# Shaping a helical minibinder to a DUF1353 protein

The target is a DUF1353 domain-containing protein from Lentisphaerota, and the binder is a helical miniprotein of 83 residues.

Target sequence: MKIDVHKEDDRGNVYTLLEPLEYMGLTIPAGFESDGASVPRFFWQLVFPPGDSKALHAAFVHDYIYRTHPAGWTRADADKAFRELLIAGGIPARRANLAYYGVRWFGGGSWKEGKK

Starting binder: SIESLLDEMEDIADSPDDSPEAAERMLDIFEEMVREYAEEVEGADDDDEYDEVLDKKMGKVNPKLEKLFEKFAEKYNKKKKKQ

The target's site is mostly helical. One stretch presents Phe42, Phe43 and Leu46, another presents Leu98, Tyr101, Trp105 and Phe106, and arginines 75, 94, 95 and 104 add positive charge. The starting binder meets this surface with its second, third and fourth helices.

Every structure and effect on binding described here comes from computation, not measurement. Each mutant is built from, and compared with, the incumbent, the best design so far.

## Target Trp105 and the arginine rim

The first mutant has phenylalanine in place of the binder's Leu54, and predicted affinity is essentially unchanged. Both side chains rest against the target's Trp105, so the ring seems to do the same hydrophobic job. The starting design remains the incumbent.

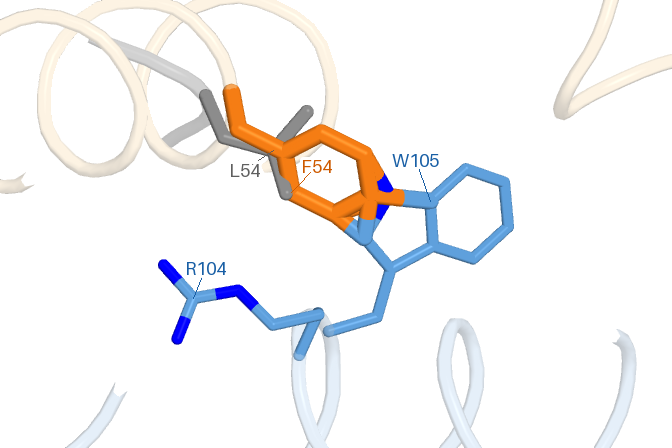
Phenylalanine in place of Leu54 near target Arg104 and Trp105, with the old binder overlaid on the new pose, the old side chain gray, the new one orange and target residues blue. Only one of the repeated predictions is pictured each time, with dashes for its possible hydrogen bonds; some don't hold up in repeat predictions, and the text doesn't count them.

Glutamine in place of Glu24, together with alanine in place of Asp46, ranks about the same and is not kept. Glu24 forms salt bridges with the target's Arg94 and Arg95, whereas glutamine hydrogen-bonds to Arg95. Binder position 46 has no steady contact either way. These salt bridges appear dispensable.

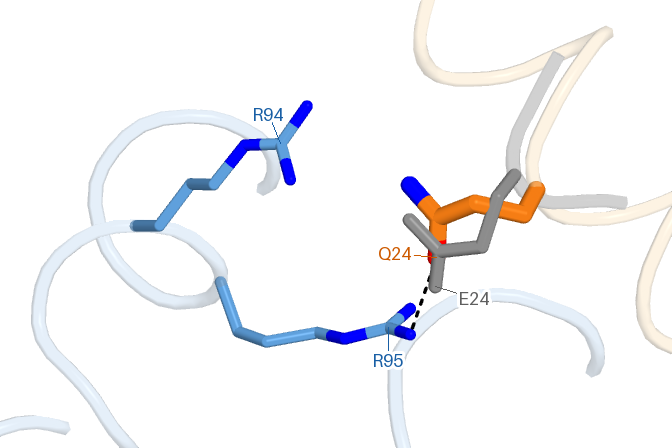
Glutamine in place of Glu24, with target Arg94 and Arg95.

With isoleucine in place of Phe30 and arginine in place of Leu54, the predicted effect is strongly negative. In the incumbent, Phe30 lies against the target's Tyr101, Gly102, Trp105 and Phe106, and Leu54 against Trp105. The mutant cannot be placed confidently on the target. Losing the ring or introducing a charge could each be responsible.

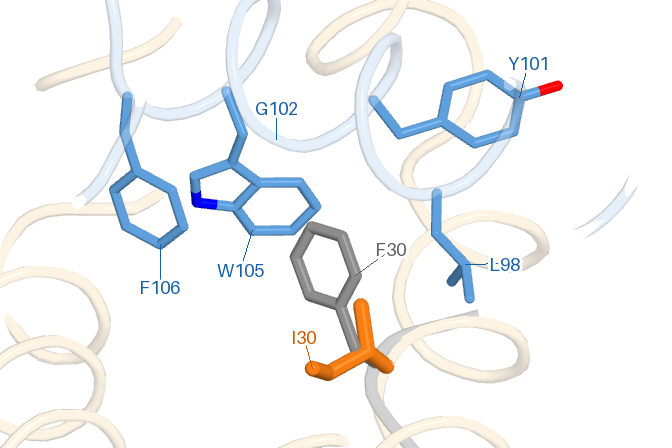
Isoleucine in place of Phe30, overlaid on the earlier pose, with target Leu98, Tyr101, Gly102, Trp105 and Phe106.

Leucine in place of Phe30, on its own, comes out behind in the prediction. It touches the target's Phi-free neighbor surface at Phe43 instead of the ring's former partners, and the binder shifts. Binder Asp51 loses its salt bridge to target Arg75, and binder Ala73 leaves target Leu46. Greasiness alone seems insufficient: the broad, flat ring probably sets the pose. Phe30 stays.

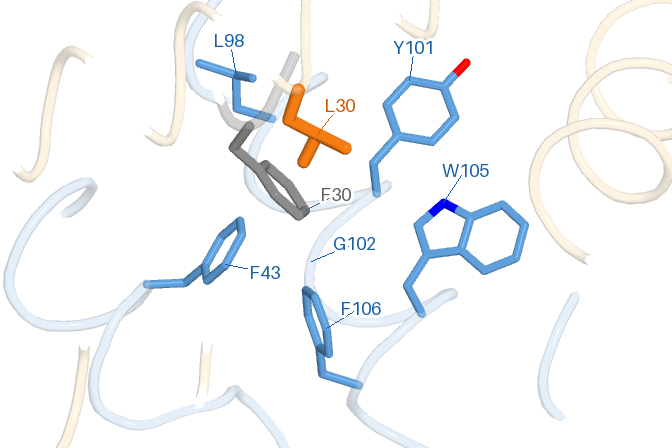
Leucine in place of Phe30, with target Phe43, Leu98, Tyr101, Trp105 and Phe106.

## Along the target's Arg94 to Phe106 helix

Glycine in place of the binder's Asn62 makes no real difference to the prediction. Asparagine sits against the target's Phe106, which glycine only grazes. The polar amide apparently gains little from that ring, and the incumbent stands.

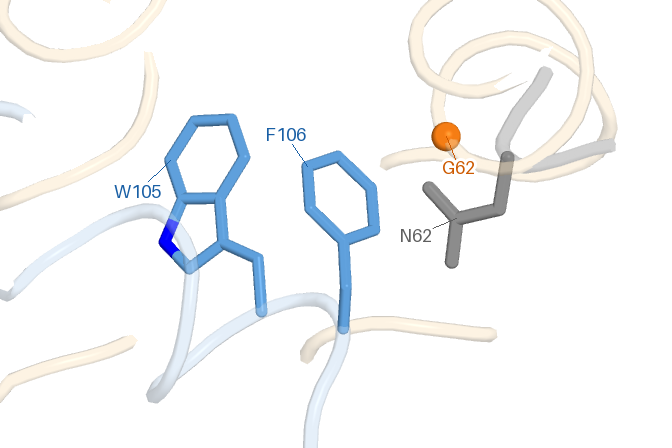
Glycine in place of Asn62, with target Trp105 and Phe106.

Leucine in place of Glu31 also ranks level and is set aside. It keeps the contact with target Leu98 but gives up the salt bridge to Arg94. Elsewhere, binder Leu27, Glu70 and Asn77 pick up contacts with target Phe43, Phe42 and Gln45, respectively, which may offset the loss.

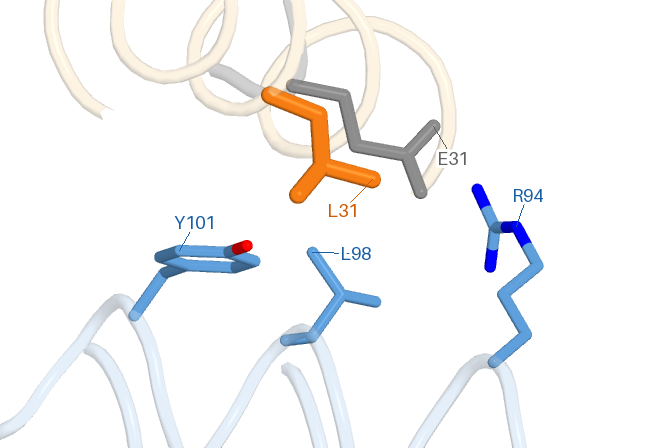
Leucine in place of Glu31, with target Arg94, Leu98 and Tyr101.

Predicted affinity holds steady with glutamine in place of the binder's Glu42. The glutamate only brushes target Tyr100 and Tyr101, and glutamine has no lasting contact, so there seems to be little at stake. Glu42 is retained.

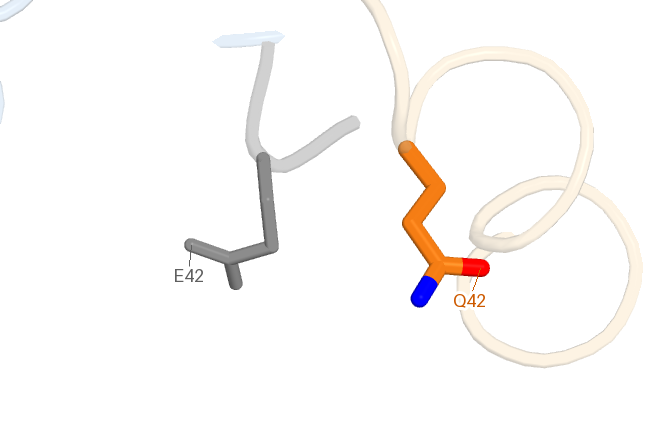
Glutamine in place of Glu42, with the old binder overlaid on the new pose and no target residue near enough to draw.

Tyrosine in place of Met58 has a neutral predicted effect and is not adopted. Methionine touches the target's Trp105, but tyrosine finds no steady partner, and binder Phe30 loses touch with target Phe106. The contacts do not explain why these losses go unpenalized.

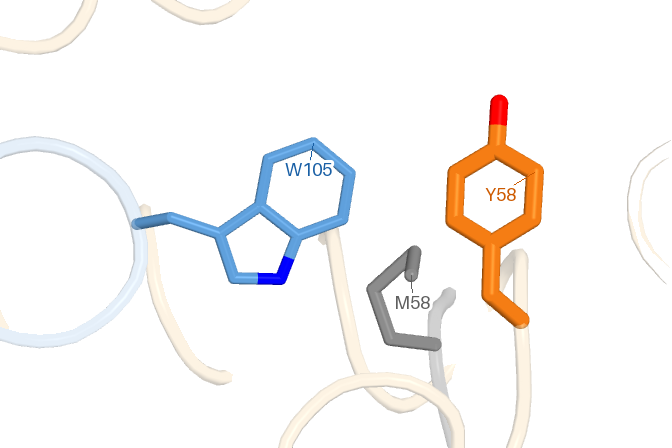
Tyrosine in place of Met58, with target Trp105.

Serine in place of Phe30, combined with glutamate in place of Asp46, ranks far worse and is discarded. No reliable pose emerges. Binder Asp46 is a loop residue with no steady target contact, while serine is much too small and polar to fill the space of Phe30. Serine is the likelier cause, though this pair does not isolate it.

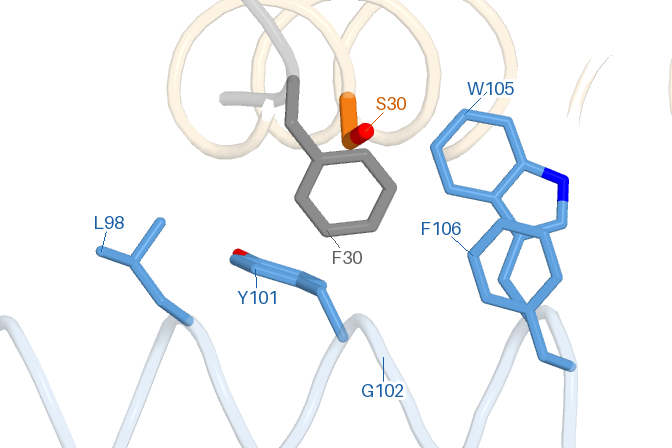
Serine in place of Phe30, with target Leu98, Tyr101, Gly102, Trp105 and Phe106.

## The rings of target Trp105 and Phe106

With leucine in place of Asn62, predicted affinity increases. Where asparagine meets only the target's Phe106, leucine lies against both Phe106 and Trp105. Binder Tyr50 also begins to pack against Trp105 and hydrogen-bond to it. Since glycine here changes little, the gain probably comes from adding hydrophobic surface rather than removing the amide. This mutant becomes the incumbent.

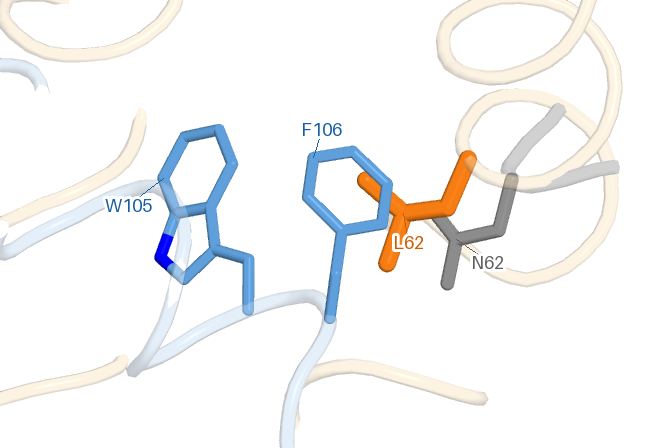
Leucine in place of Asn62, with target Trp105 and Phe106.

Isoleucine in place of Met33 comes out ahead in the prediction. Both the incumbent's methionine and the new isoleucine merely skim target Trp105, so direct contacts do not account for the gain. The stiffer side chain might alter packing within the binder. Ile33 is carried forward with Leu62.

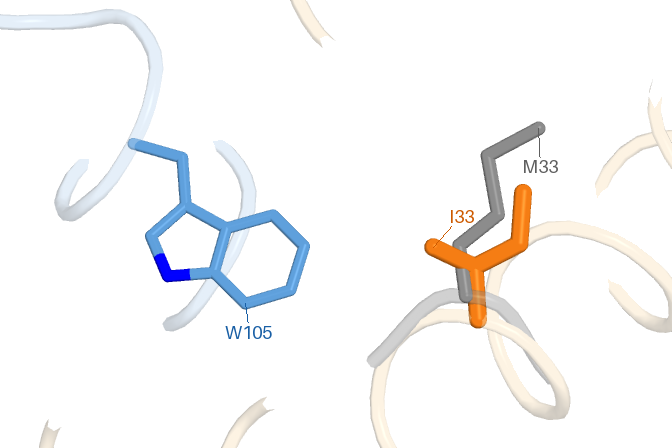
Isoleucine in place of Met33, with target Trp105.

For lysine in place of Leu54 plus aspartate in place of Glu66, the predicted effect is negative. Lysine loses leucine's contact with target Trp105. The shorter aspartate keeps glutamate's contact with target Phe106 but no longer reaches Phe42, and binder Phe30 slips off Phe106. Either substitution could be responsible, and neither is kept.

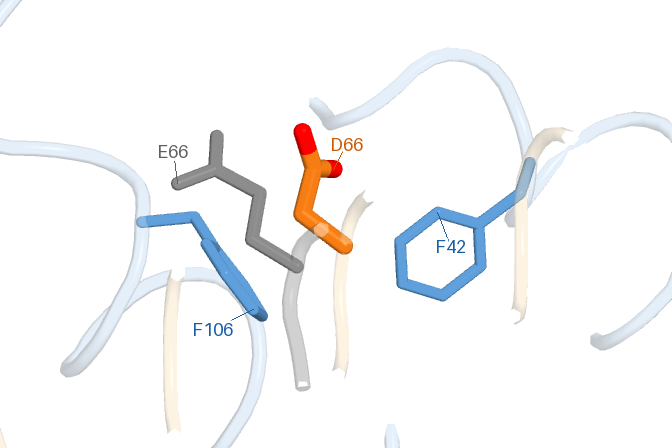
Aspartate in place of Glu66, with target Phe42 and Phe106.

Lysine in place of Tyr50 sharply decreases predicted affinity. The tyrosine packs against target Arg104 and Trp105 and hydrogen-bonds to the latter, while lysine holds no steady contact. Binder Asp47 also loses its salt bridge to Arg104 and its hydrogen bond to the backbone of target Ala76. The ring probably supports this whole corner, and a positive charge is likely unwelcome beside an arginine. Tyr50 stays.

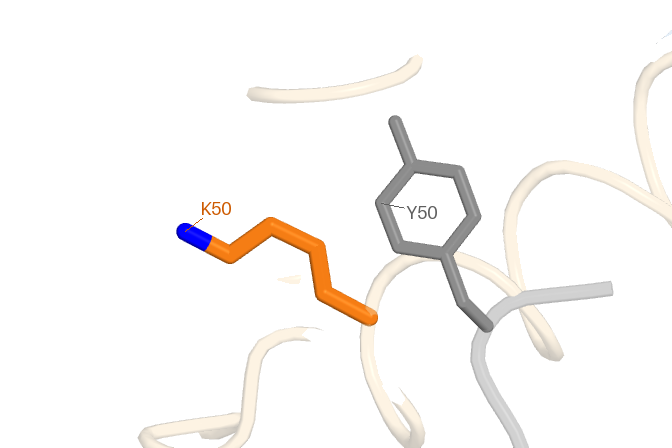
Lysine in place of Tyr50, with the old binder overlaid on the new pose and no target residue near enough to draw.

## Target Arg94 and the phenylalanine cluster

Aspartate in place of Glu31 ranks about even and is not taken up. The shorter acid still pairs with target Arg94 and touches Leu98, and binder Glu42 now rests on target Tyr101. Together with the leucine mutant, this suggests that position 31 is tolerant.

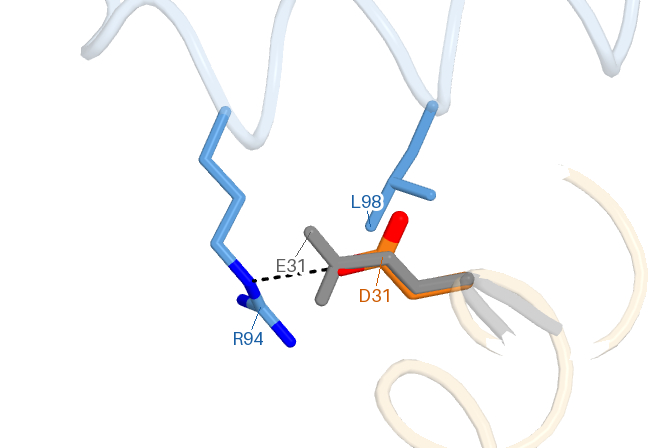
Aspartate in place of Glu31, with target Arg94 and Leu98.

Methionine in place of Phe69 likewise leaves predicted affinity about where it was. Phenylalanine covers the target's Phe42, Phe43 and Leu46, and methionine only Phe42, while binder Tyr37 and Ala73 gain contacts with target Trp105 and Gln45. A flexible hydrophobic chain seems adequate, but the incumbent keeps its ring.

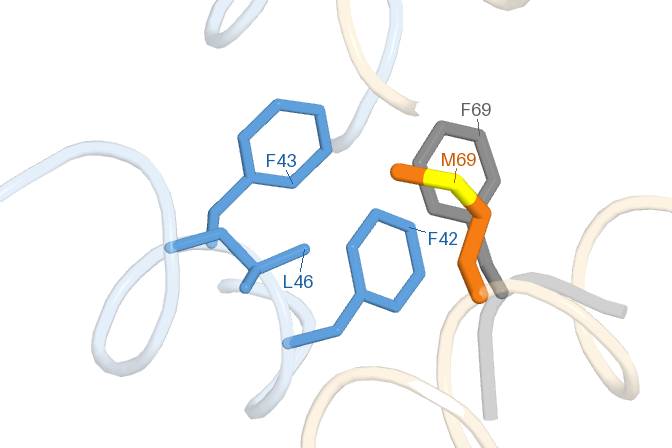
Methionine in place of Phe69, with target Phe42, Phe43 and Leu46.

Arginine in place of Leu65 comes out far behind in the prediction and is dropped. Leucine sits against the target's Phe106, whereas arginine makes no lasting contact. A long, charged side chain probably fits poorly in this nonpolar space.

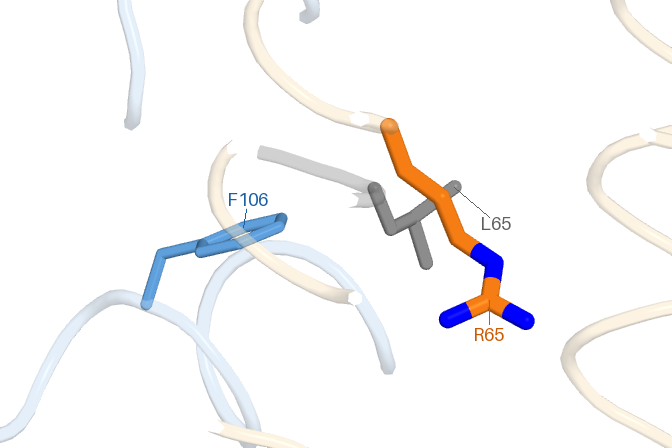
Arginine in place of Leu65, with target Phe106.

Phenylalanine in place of Leu54, now paired with aspartate in place of Phe69, ranks much worse and is not kept. Phe54 still touches target Trp105. Asp69 contacts target Phe42 and hydrogen-bonds to its backbone, but gives up Phe43 and Leu46. Despite some new packing elsewhere, binder Asp47, Tyr50 and Ala73 lose contacts too.

Phe54 alone is neutral in the starting design, so aspartate is the main suspect. Methionine gives up the same partners without penalty, which suggests that the trouble is a charge on a hydrophobic surface.

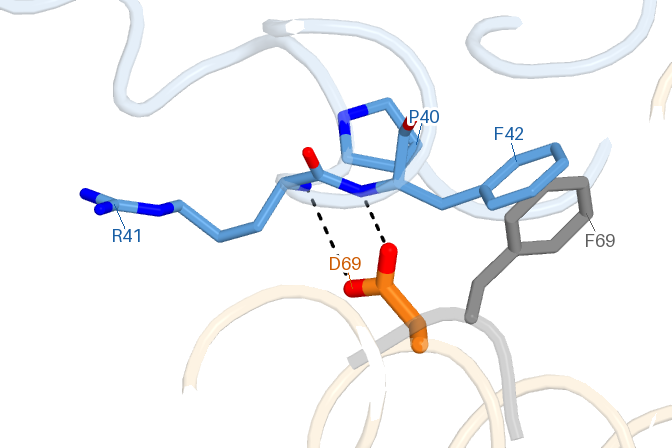
Aspartate in place of Phe69, with the old binder overlaid on the new pose, beside target Pro40, Arg41 and Phe42.

## Target backbone groups near Phe106 and Arg75

With arginine in place of Glu66 and histidine in place of Phe72, the predicted effect is positive. Glutamate touches target Phe42 and Phe106, while arginine packs on Phe106 and hydrogen-bonds to its backbone, plausibly at a free carbonyl near the helix end. Position 72 moves from target Leu46 to Phe42. Binder Met26, Leu27 and Tyr37 also gain contacts with target Phe42, Leu98 and Trp105, respectively. The credit cannot be divided, and both substitutions enter the incumbent.

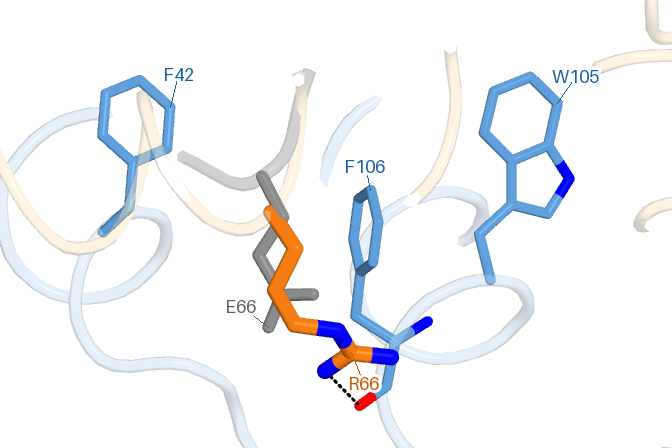
Arginine in place of Glu66, with target Phe42, Trp105 and Phe106.

Predicted affinity decreases with glutamine in place of the binder's Asp47. Aspartate hydrogen-bonds to the backbone of target Arg75 and Ala76 and forms a salt bridge with Arg104. Glutamine keeps only the packing against Arg75, and contacts elsewhere reshuffle. A short, charged carboxylate appears to suit this niche better than a longer, neutral amide, so Asp47 stays.

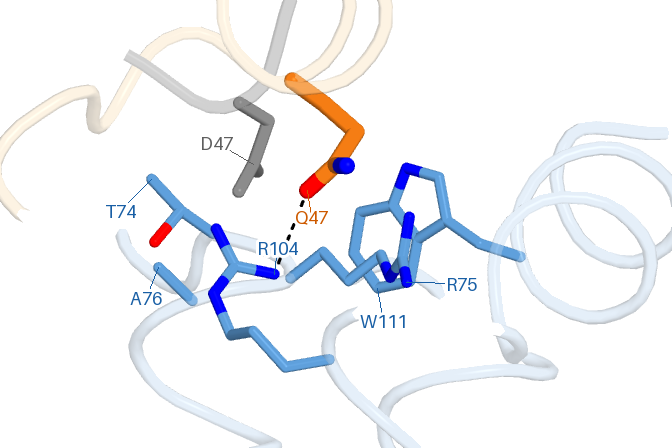
Glutamine in place of Asp47, with target Thr74, Arg75, Ala76, Arg104 and Trp111.

## What this target wants

The best design carries Ile33, Leu62, Arg66 and His72. It ranks far better than the start, and its interface is predicted with confidence.

Final binder: SIESLLDEMEDIADSPDDSPEAAERMLDIFEEIVREYAEEVEGADDDDEYDEVLDKKMGKVLPKLRKLFEKHAEKYNKKKKKQ

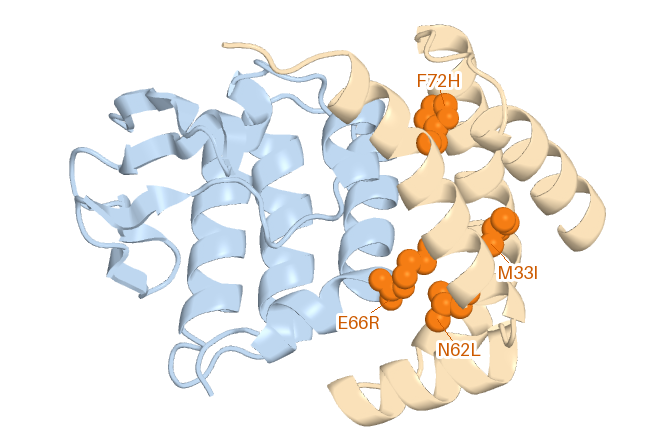
The final complex, with the target pale blue, the binder pale orange and side chains that differ from the start as orange spheres.

The predictions favor a hydrophobic core around the target's Trp105 and Phe106. That means phenylalanine at binder position 30, leucine at 62 and 65, and leucine or phenylalanine at 54. Over target Phe42, binder position 69 can be phenylalanine or methionine.

Beside that core, they favor binder Tyr50 against target Arg104 and Trp105, and binder Asp47 between Arg104 and the backbone of Arg75 and Ala76. Ile33 helps for reasons the contacts leave open, and Arg66 and His72 are supported only as a pair. Binder positions 24, 31, 42 and 58 tolerate the substitutions tried.

The predictions argue against shrinking Phe30, neutralizing Asp47, or putting a positive charge at binder position 50 or 65. Charges at 54 and 69 also look risky, though each appears only alongside another substitution.